# Nanobody mutations against a Pseudomonas DUF2845 protein

The target is a DUF2845 domain-containing protein from Pseudomonas, possibly a single domain of it. The binder is a 124-residue nanobody (VHH).

Target sequence: MKSLTCALAATLLIALDAQASTFRCESKLVSVGDRTVEVQRKCGEPASRNFIGYSETQSGRQEMQVEEWVYGPTNGMYHYLRFVGGRLSEIESQRN

Starting nanobody: QVQLQESGGGLVQAGGSLRLSCAASGRTDSIKSVGWFRQAPGKEREFVATVIIIIGLKVYADFVKGRFTLSRDNAKNMVYLQMNSLKPEDTAVYYCGAGERPGIPTGYGYYDYWGQGTQVTVSS

Folding the sequences together gives this model.
Amino acid sequence: MKSLTCALAATLLIALDAQASTFRCESKLVSVGDRTVEVQRKCGEPASRNFIGYSETQSGRQEMQVEEWVYGPTNGMYHYLRFVGGRLSEIESQRN
Amino acid sequence: QVQLQESGGGLVQAGGSLRLSCAASGRTDSIKSVGWFRQAPGKEREFVATVIIIIGLKVYADFVKGRFTLSRDNAKNMVYLQMNSLKPEDTAVYYCGAGERPGIPTGYGYYDYWGQGTQVTVSS
């Protein structure tokens, strides 16, 4: 007697894009607001650098450079660091 | 779901101006970015400009060189692209896209909703 039916519900893990205020490269942290030279000093050369375009200064001129640096993959994760006017403004992590 | 409708395209002589409009309707409270892309015949959809709604950050492609300007009217859920000093190279179908993902979405694959497009033709 005793019939145990254990249905393992397959949980669909949805990979969500995360936006963070810090990024850890090995034992060091970089934060939104950090300058490019500080990020490179702490994290080294990224796998790629891409010029994205321009953003507006406070006066409205489209002169503030926007760059994207990609770190990884680390454990299947890519980390996209986006700099506006030389300051880290966004960190996005994405699997694959 | 979100619906987008572009308007304001047309035929204009080189050096002229057009203002494109993108009207958003539906459940717009989840939209984090609105961007303009363009597609000329035989080419892939190319980034033009985007605005990140929460922080108001506007990002323009290099080829814009100050000729195009984004603006918004939040009360009307409208995003505008003012295009000045138009060149024949600007001839394309212009698409408005809206995204629900965070970040600076300059790739068209980040956008979840698209309008039908509006034709811009710049004669020499």

The site lies mostly on the target's β-strands, which present nonpolar and aromatic residues (I52, Y54, V66, Y80, V84) alongside charged ones (E56, E68, R82, E90, E92). Numbering is sequential along each chain and follows no antibody scheme.

All structures and effects here are model predictions, plausible but untested. Mutations are always in the nanobody, and each variant is compared with the template, the best design up to that point.

## T106N

T106N is expected to be a much stronger binder than the starting design. In CDR3, threonine only rests against target I52. Asparagine keeps that contact and hydrogen-bonds to the backbone of target F51 and I52, probably because its amide can reach the strand's free polar groups. Elsewhere, binder K32 gains a salt bridge to target E92, and binder P102 settles against target Y80 and E92. This variant becomes the template.

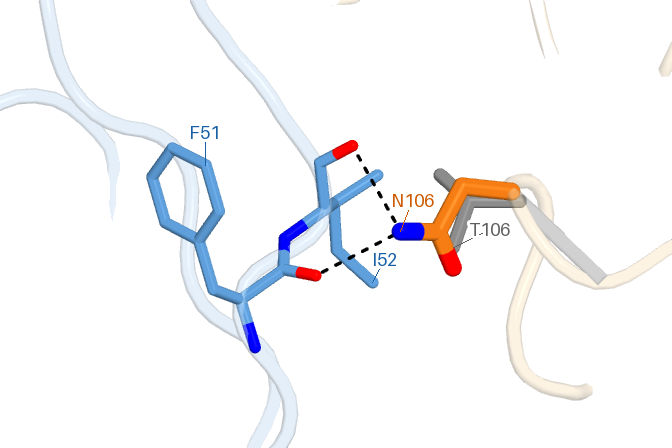
T106N beside target F51 and I52, with the old binder laid onto the new pose and the old side chain gray, the new one orange and target residues blue. These views use one predicted model apiece and draw its polar contacts as dashes; the text goes by what most predictions agree on, which may be fewer bonds.

## I54P+K58R+P102V+N106G

With I54P+K58R+P102V+N106G, a much weaker binder is expected, and the model cannot place it reliably. In the template, CDR2's I54 grazes target Q19 and E90, K58 has a backbone hydrogen bond to target S55, and P102 lies against target Y80, E92 and Q94. Losing the N106 amide is a plausible cause, but the mutations cannot be separated.

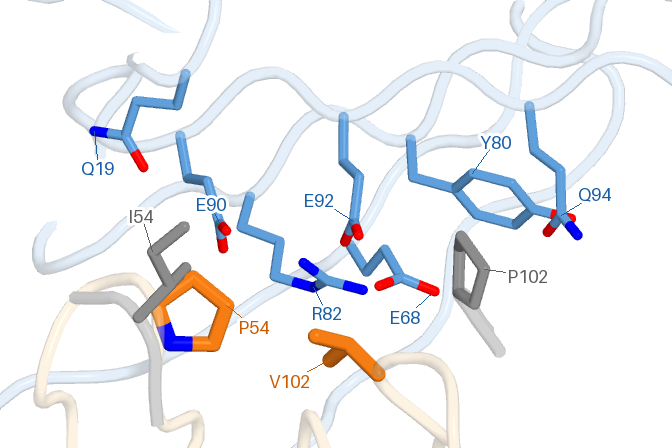
P102V and I54P laid onto the template's pose, with target Q19, Y80, E90 and E92.

## L57I+V59E+G103S

L57I+V59E+G103S is predicted to bind much more weakly, and no dependable pose emerges. CDR2's L57 and V59 cover a nonpolar patch formed by target I52, G53, V66 and V84, while CDR3's G103 makes a backbone hydrogen bond to target R82. Placing a glutamate on that patch is probably costly, though it is not tested alone.

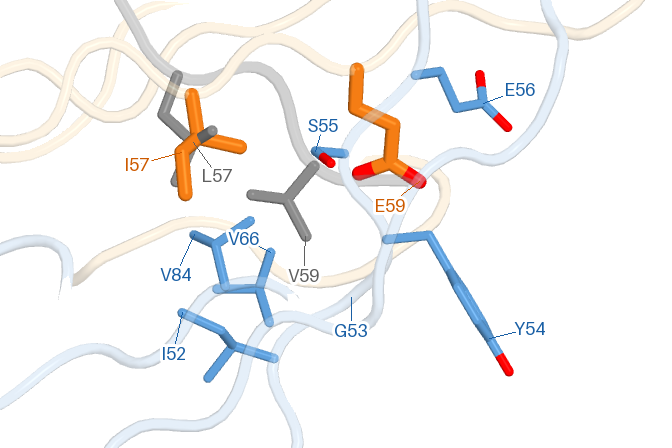
V59E and L57I with target I52, G53, V66 and V84.

## I53L+G56N+G107D

I53L+G56N+G107D is expected to be a stronger binder. None of these CDR2 and CDR3 positions touches the target consistently, before or after. Binder I52 gains contact with target R82, so the loops may sit differently, but no single mutation can be credited. All are carried into the template.

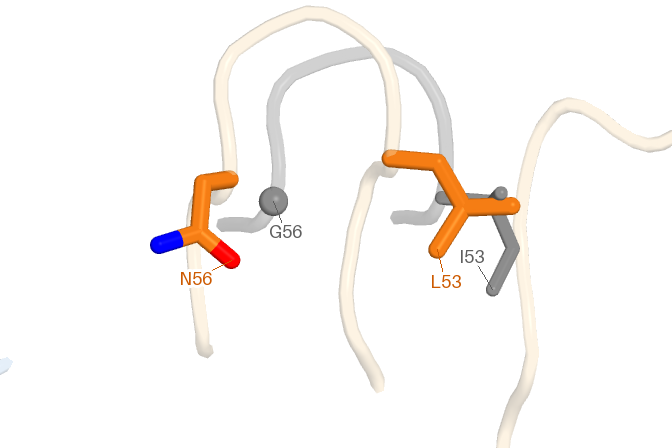
I53L and G56N, with no target residue close enough to draw.

## R101K

R101K leaves predicted binding about the same. The CDR3 arginine only brushes target Q94, and lysine lies against it more fully with the same charge. The template keeps arginine.

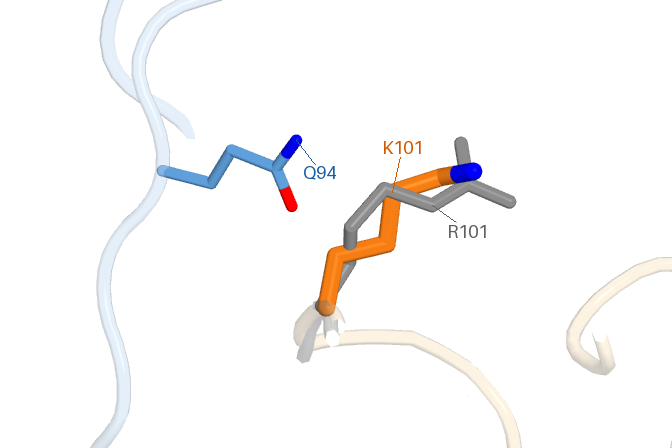
R101K with target Q94.

## I52R+I55G+V59F

A much weaker binder is expected from I52R+I55G+V59F. Binder I52 rests on target R82. Arginine there forms salt bridges to target E90 and E92, but also brings its positive charge close to R82. Glycine gives up I55's contacts with target S89 and E90, and F59 touches the same residues as valine did. Repulsion, lost packing or extra bulk may outweigh the new ion pairs.

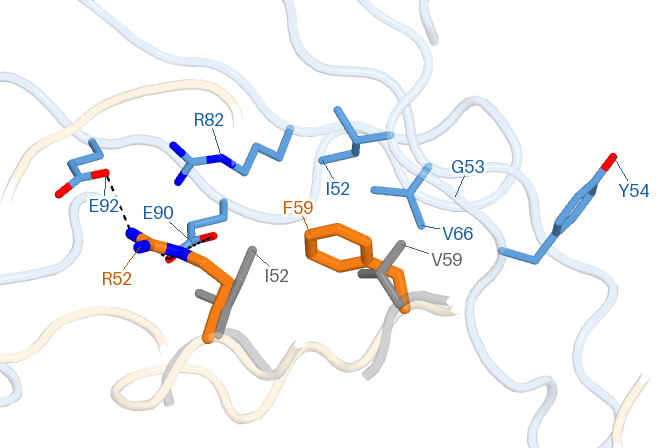
V59F and I52R with target I52, V66, R82, E90 and E92.

## K32R+I52H+I54G+L57S

K32R+I52H+I54G+L57S is expected to be a much weaker binder, and its pose shifts. In CDR1, R32 pairs with target E68 instead of E92 and approaches the like-charged R82. H52 touches target I52 as well as R82, and G54 stays marginal. S57 leaves target V84 and hydrogen-bonds to the backbone of target I52. Binder I55 moves onto target V66, R82 and V84 while V59 loses its patch, suggesting that the rearranged CDR2 fits less well.

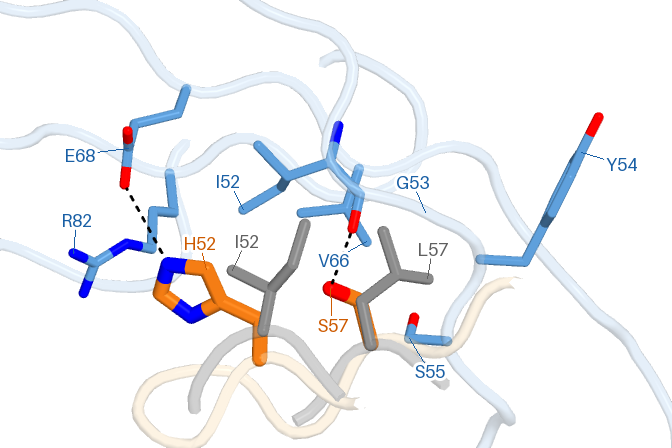
L57S and I52H with target I52, Y54, V66 and R82, the old binder laid onto the new pose.

## I55L+L57P+G103L

For I55L+L57P+G103L, the prediction is much weaker binding with no trustworthy pose. The mutations affect residues touching target S89 and E90 (I55), V84 (L57) and R82 (G103). Proline may distort CDR2, but this variant cannot assign the loss.

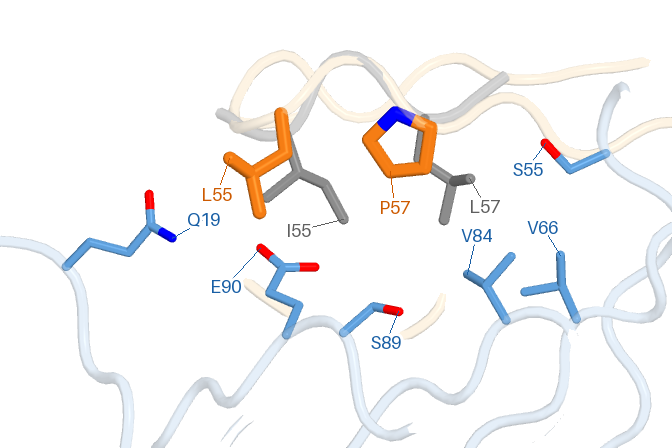
L57P and I55L laid onto the template's pose, with target V84, S89 and E90.

## K32R+P102R+P105V

K32R+P102R+P105V is expected to be a weaker binder. R32 keeps the salt bridge to target E92. R102 retains target Y80 and E92 but loses Q94, and V105 only skims target I52, where proline fitted closely. Removing both prolines may also loosen CDR3.

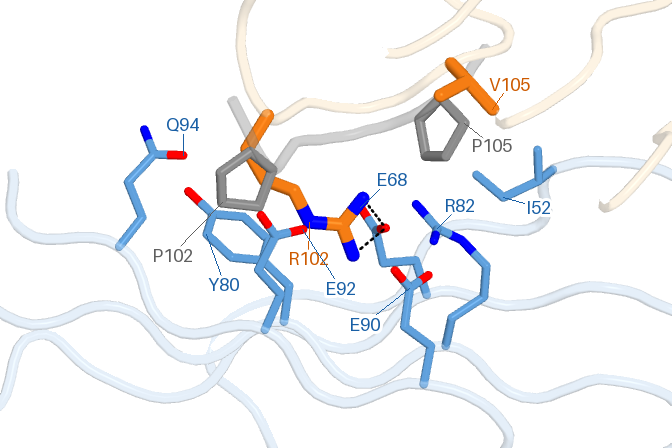
P102R and P105V with target I52, Y80, E92 and Q94.

## K58D

K58D alone is expected to make a much weaker binder. The backbone hydrogen bond to target S55 survives, and binder L57 gains target V66. However, framework Y60 loses its packing against target E56 and Q62, and framework G66 loses its hydrogen bond to Q62. Lysine pairs with target E56 in the starting design, so aspartate may repel that acid and unsettle the framework contacts.

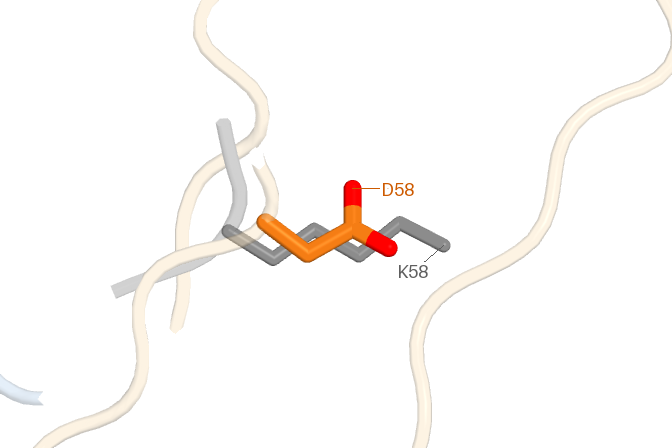
K58D, with no target residue close enough to draw.

## P102N

P102N is expected to bind about as well as the template. Asparagine trades proline's contacts with target Y80 and Q94 for a hydrogen bond to E90 and backbone bonds to R82 and E92. Binder G103 also bonds to E92, and P105 replaces binder I52 against R82. Gains and losses appear to cancel, and the template is unchanged.

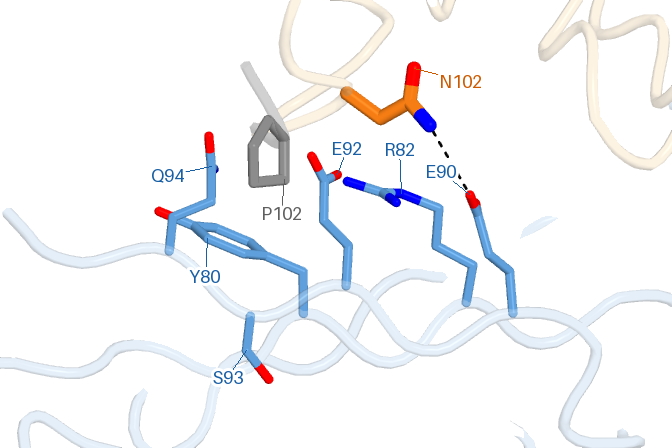
P102N with target Y80, R82, E90 and E92.

## I52Y+I55L+L57G+N106T

The model expects I52Y+I55L+L57G+N106T to be a much weaker binder and finds no convincing pose. The variant removes the side chain covering target V84, reverts the asparagine that bonds to the target backbone, and alters the residues facing target R82 and E90. The reversion probably contributes, given the effect of T106N.

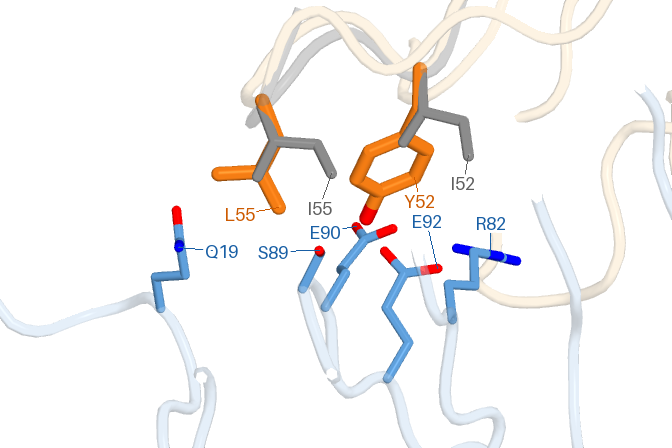
I55L and I52Y laid onto the template's pose, with target R82, S89 and E90.

## I54V+L57R+G103V+N106K

I54V+L57R+G103V+N106K is predicted to be a much weaker binder whose placement is uncertain. Charged residues replace the leucine at target V84 and the asparagine at target F51 and I52. Either could matter, as could the valines at marginal position 54 and at position 103 beside target R82.

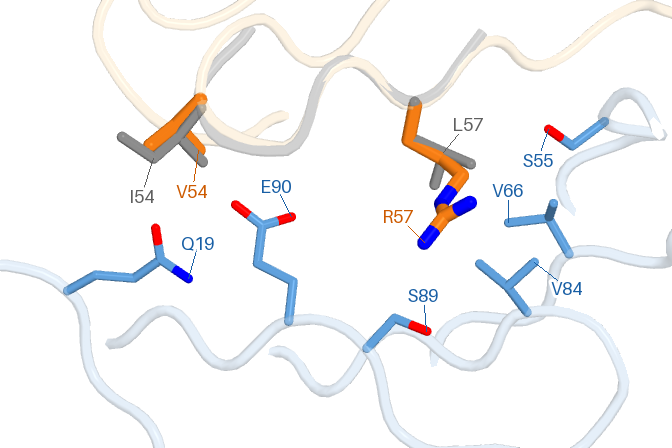
L57R and I54V laid onto the template's pose, with target Q19, V84 and E90.

## I55T

With I55T, expected binding is essentially unchanged. Threonine trades target S89 for Q19 and adds a hydrogen bond to E90. Binder I52 also reaches E90, while K32 loses its salt bridge to target E92. This position seems to tolerate a polar side chain, but the template keeps isoleucine.

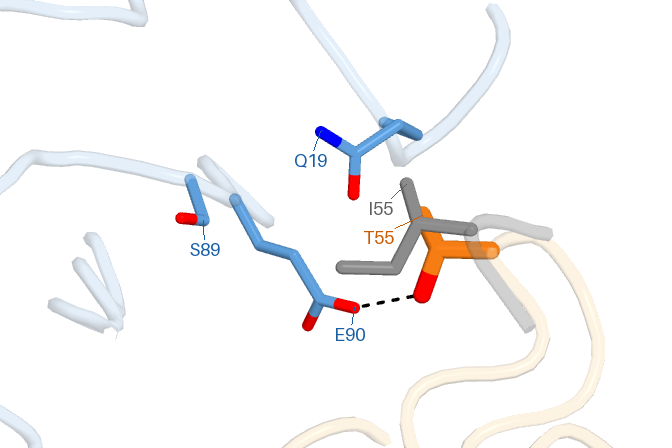
I55T with target Q19, S89 and E90.

## V59Y

V59Y is expected to be a much weaker binder. Valine fits against target I52, G53 and V66, whereas tyrosine keeps only I52 of these and reaches to S55. Together with the V59E and V59F variants, this suggests a spot suited to a small nonpolar side chain.

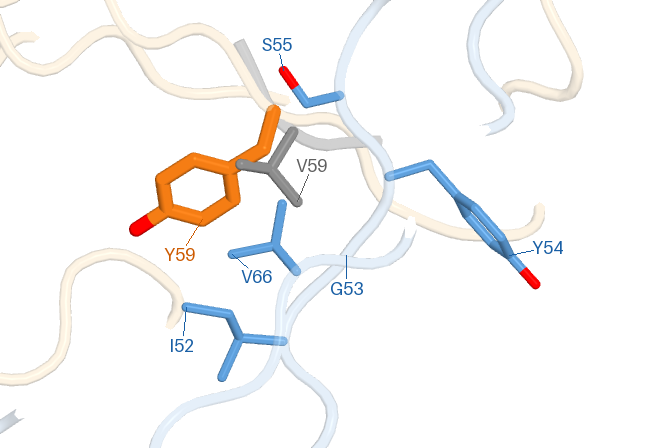
V59Y with target I52, G53, S55 and V66.

## S33L+I55L+P102N+G103R

S33L+I55L+P102N+G103R is expected to yield a stronger binder. CDR1 position 33 has no consistent target contact either way, and L55 keeps target E90 but not S89. N102 hydrogen-bonds to target R82 and E90. R103 gives up glycine's backbone bond to R82, lies along target Y80 and Q94, and hydrogen-bonds to N96. Binder I104 gains a backbone bond to target E68, while the K32 salt bridge and N106's bond to target I52 are lost.

P102N is neutral alone, so the gain presumably needs other mutations in this set, perhaps arginine covering the surface that proline vacates. The whole set joins the template.

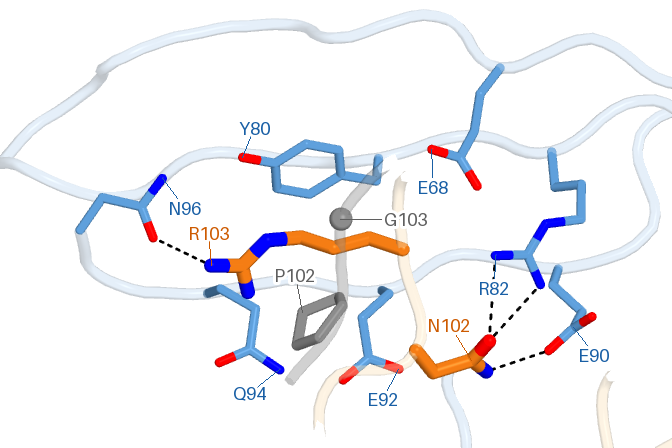
P102N and G103R with target Y80, R82, E90, Q94 and N96.

## L57R+N102A+R103N+N106S

A weaker binder is expected with L57R+N102A+R103N+N106S. R57 still touches target V84 and adds a hydrogen bond to S89 and a salt bridge to E90. In CDR3, A102 keeps only the backbone bond to target R82, N103 loses target Q94 and N96, and S106 loses the bond to target F51. These losses probably outweigh the new ion pair.

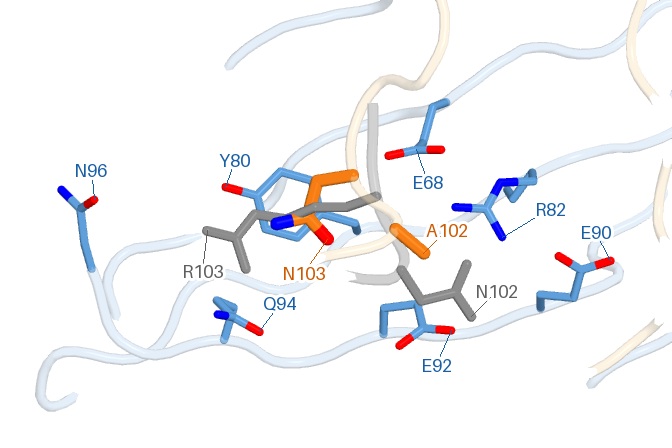
R103N and N102A with target Y80, R82, E90, Q94 and N96.

## L57P

L57P is predicted to bind much more weakly. Proline loses leucine's contact with target V84, and binder L55 comes away from target E90, although R103 gains a hydrogen bond to target Q94. Lost nonpolar contact and a constrained CDR2 backbone may both contribute.

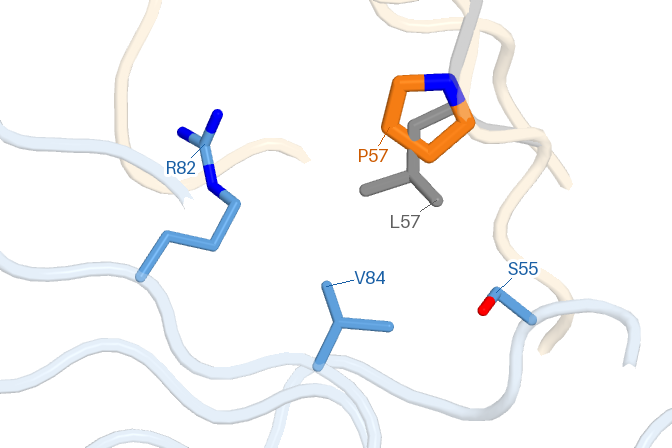
L57P with target S55, R82 and V84.

## N102K

N102K is expected to be a weaker binder. Lysine keeps the backbone bond to target R82 and forms a salt bridge to E90, and binder R103 gains a hydrogen bond to target Q94. However, asparagine's side-chain bonds to R82 and E90 are gone. A neutral amide can serve both opposite charges, which probably suits this spot better than a cation.

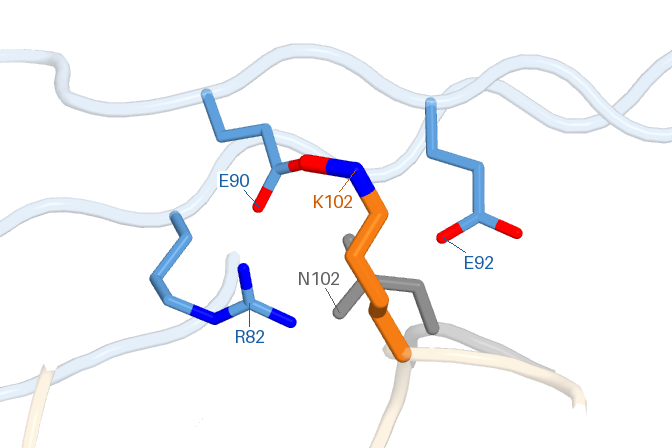
N102K with target R82, E90 and E92.

## The resulting design

The best design carries S33L+I53L+I55L+G56N+P102N+G103R+T106N+G107D. It is expected to be a much stronger binder than the starting nanobody, and its modelled interface is confident.

Final sequence: QVQLQESGGGLVQAGGSLRLSCAASGRTDSIKLVGWFRQAPGKEREFVATVILILNLKVYADFVKGRFTLSRDNAKNMVYLQMNSLKPEDTAVYYCGAGERNRIPNDYGYYDYWGQGTQVTVSS

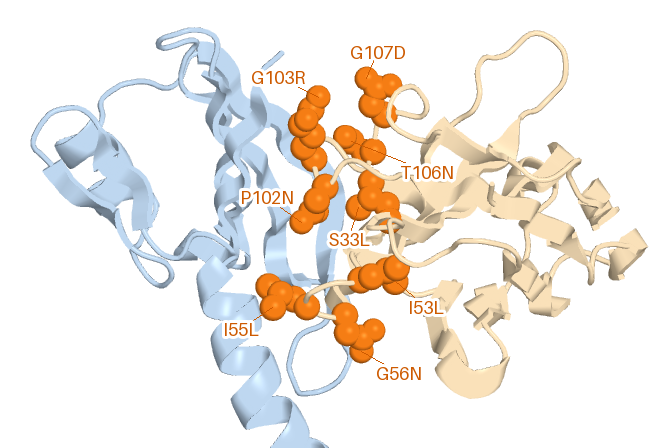
The final complex, with the target pale blue, the binder pale orange and side chains that differ from the start as orange spheres.

## What the target wants

In CDR3, the predictions favor asparagine at 106, bonding to the backbone of target F51 while resting on target I52. This is the clearest gain from a single mutation. They also favor N102 between target R82 and E90 together with R103 along target Y80, Q94 and N96, though that support comes from a combined variant.

In CDR2, they favor a small nonpolar valine at 59 against target I52, G53 and V66, leucine at 57 against target V84, and lysine over aspartate at 58. Position 55 appears more forgiving. Framework Y60, D62, G66 and F68, never mutated here, hold target Y54, E56 and Q62.

The predictions argue against proline at 57, an acid at 58, aromatic bulk at 59 and lysine at 102. Variants that add salt bridges to target E90 from positions 52, 57 or 102 are all predicted to bind more weakly, so that acid, with R82 close by, appears better served by a neutral hydrogen-bonding partner.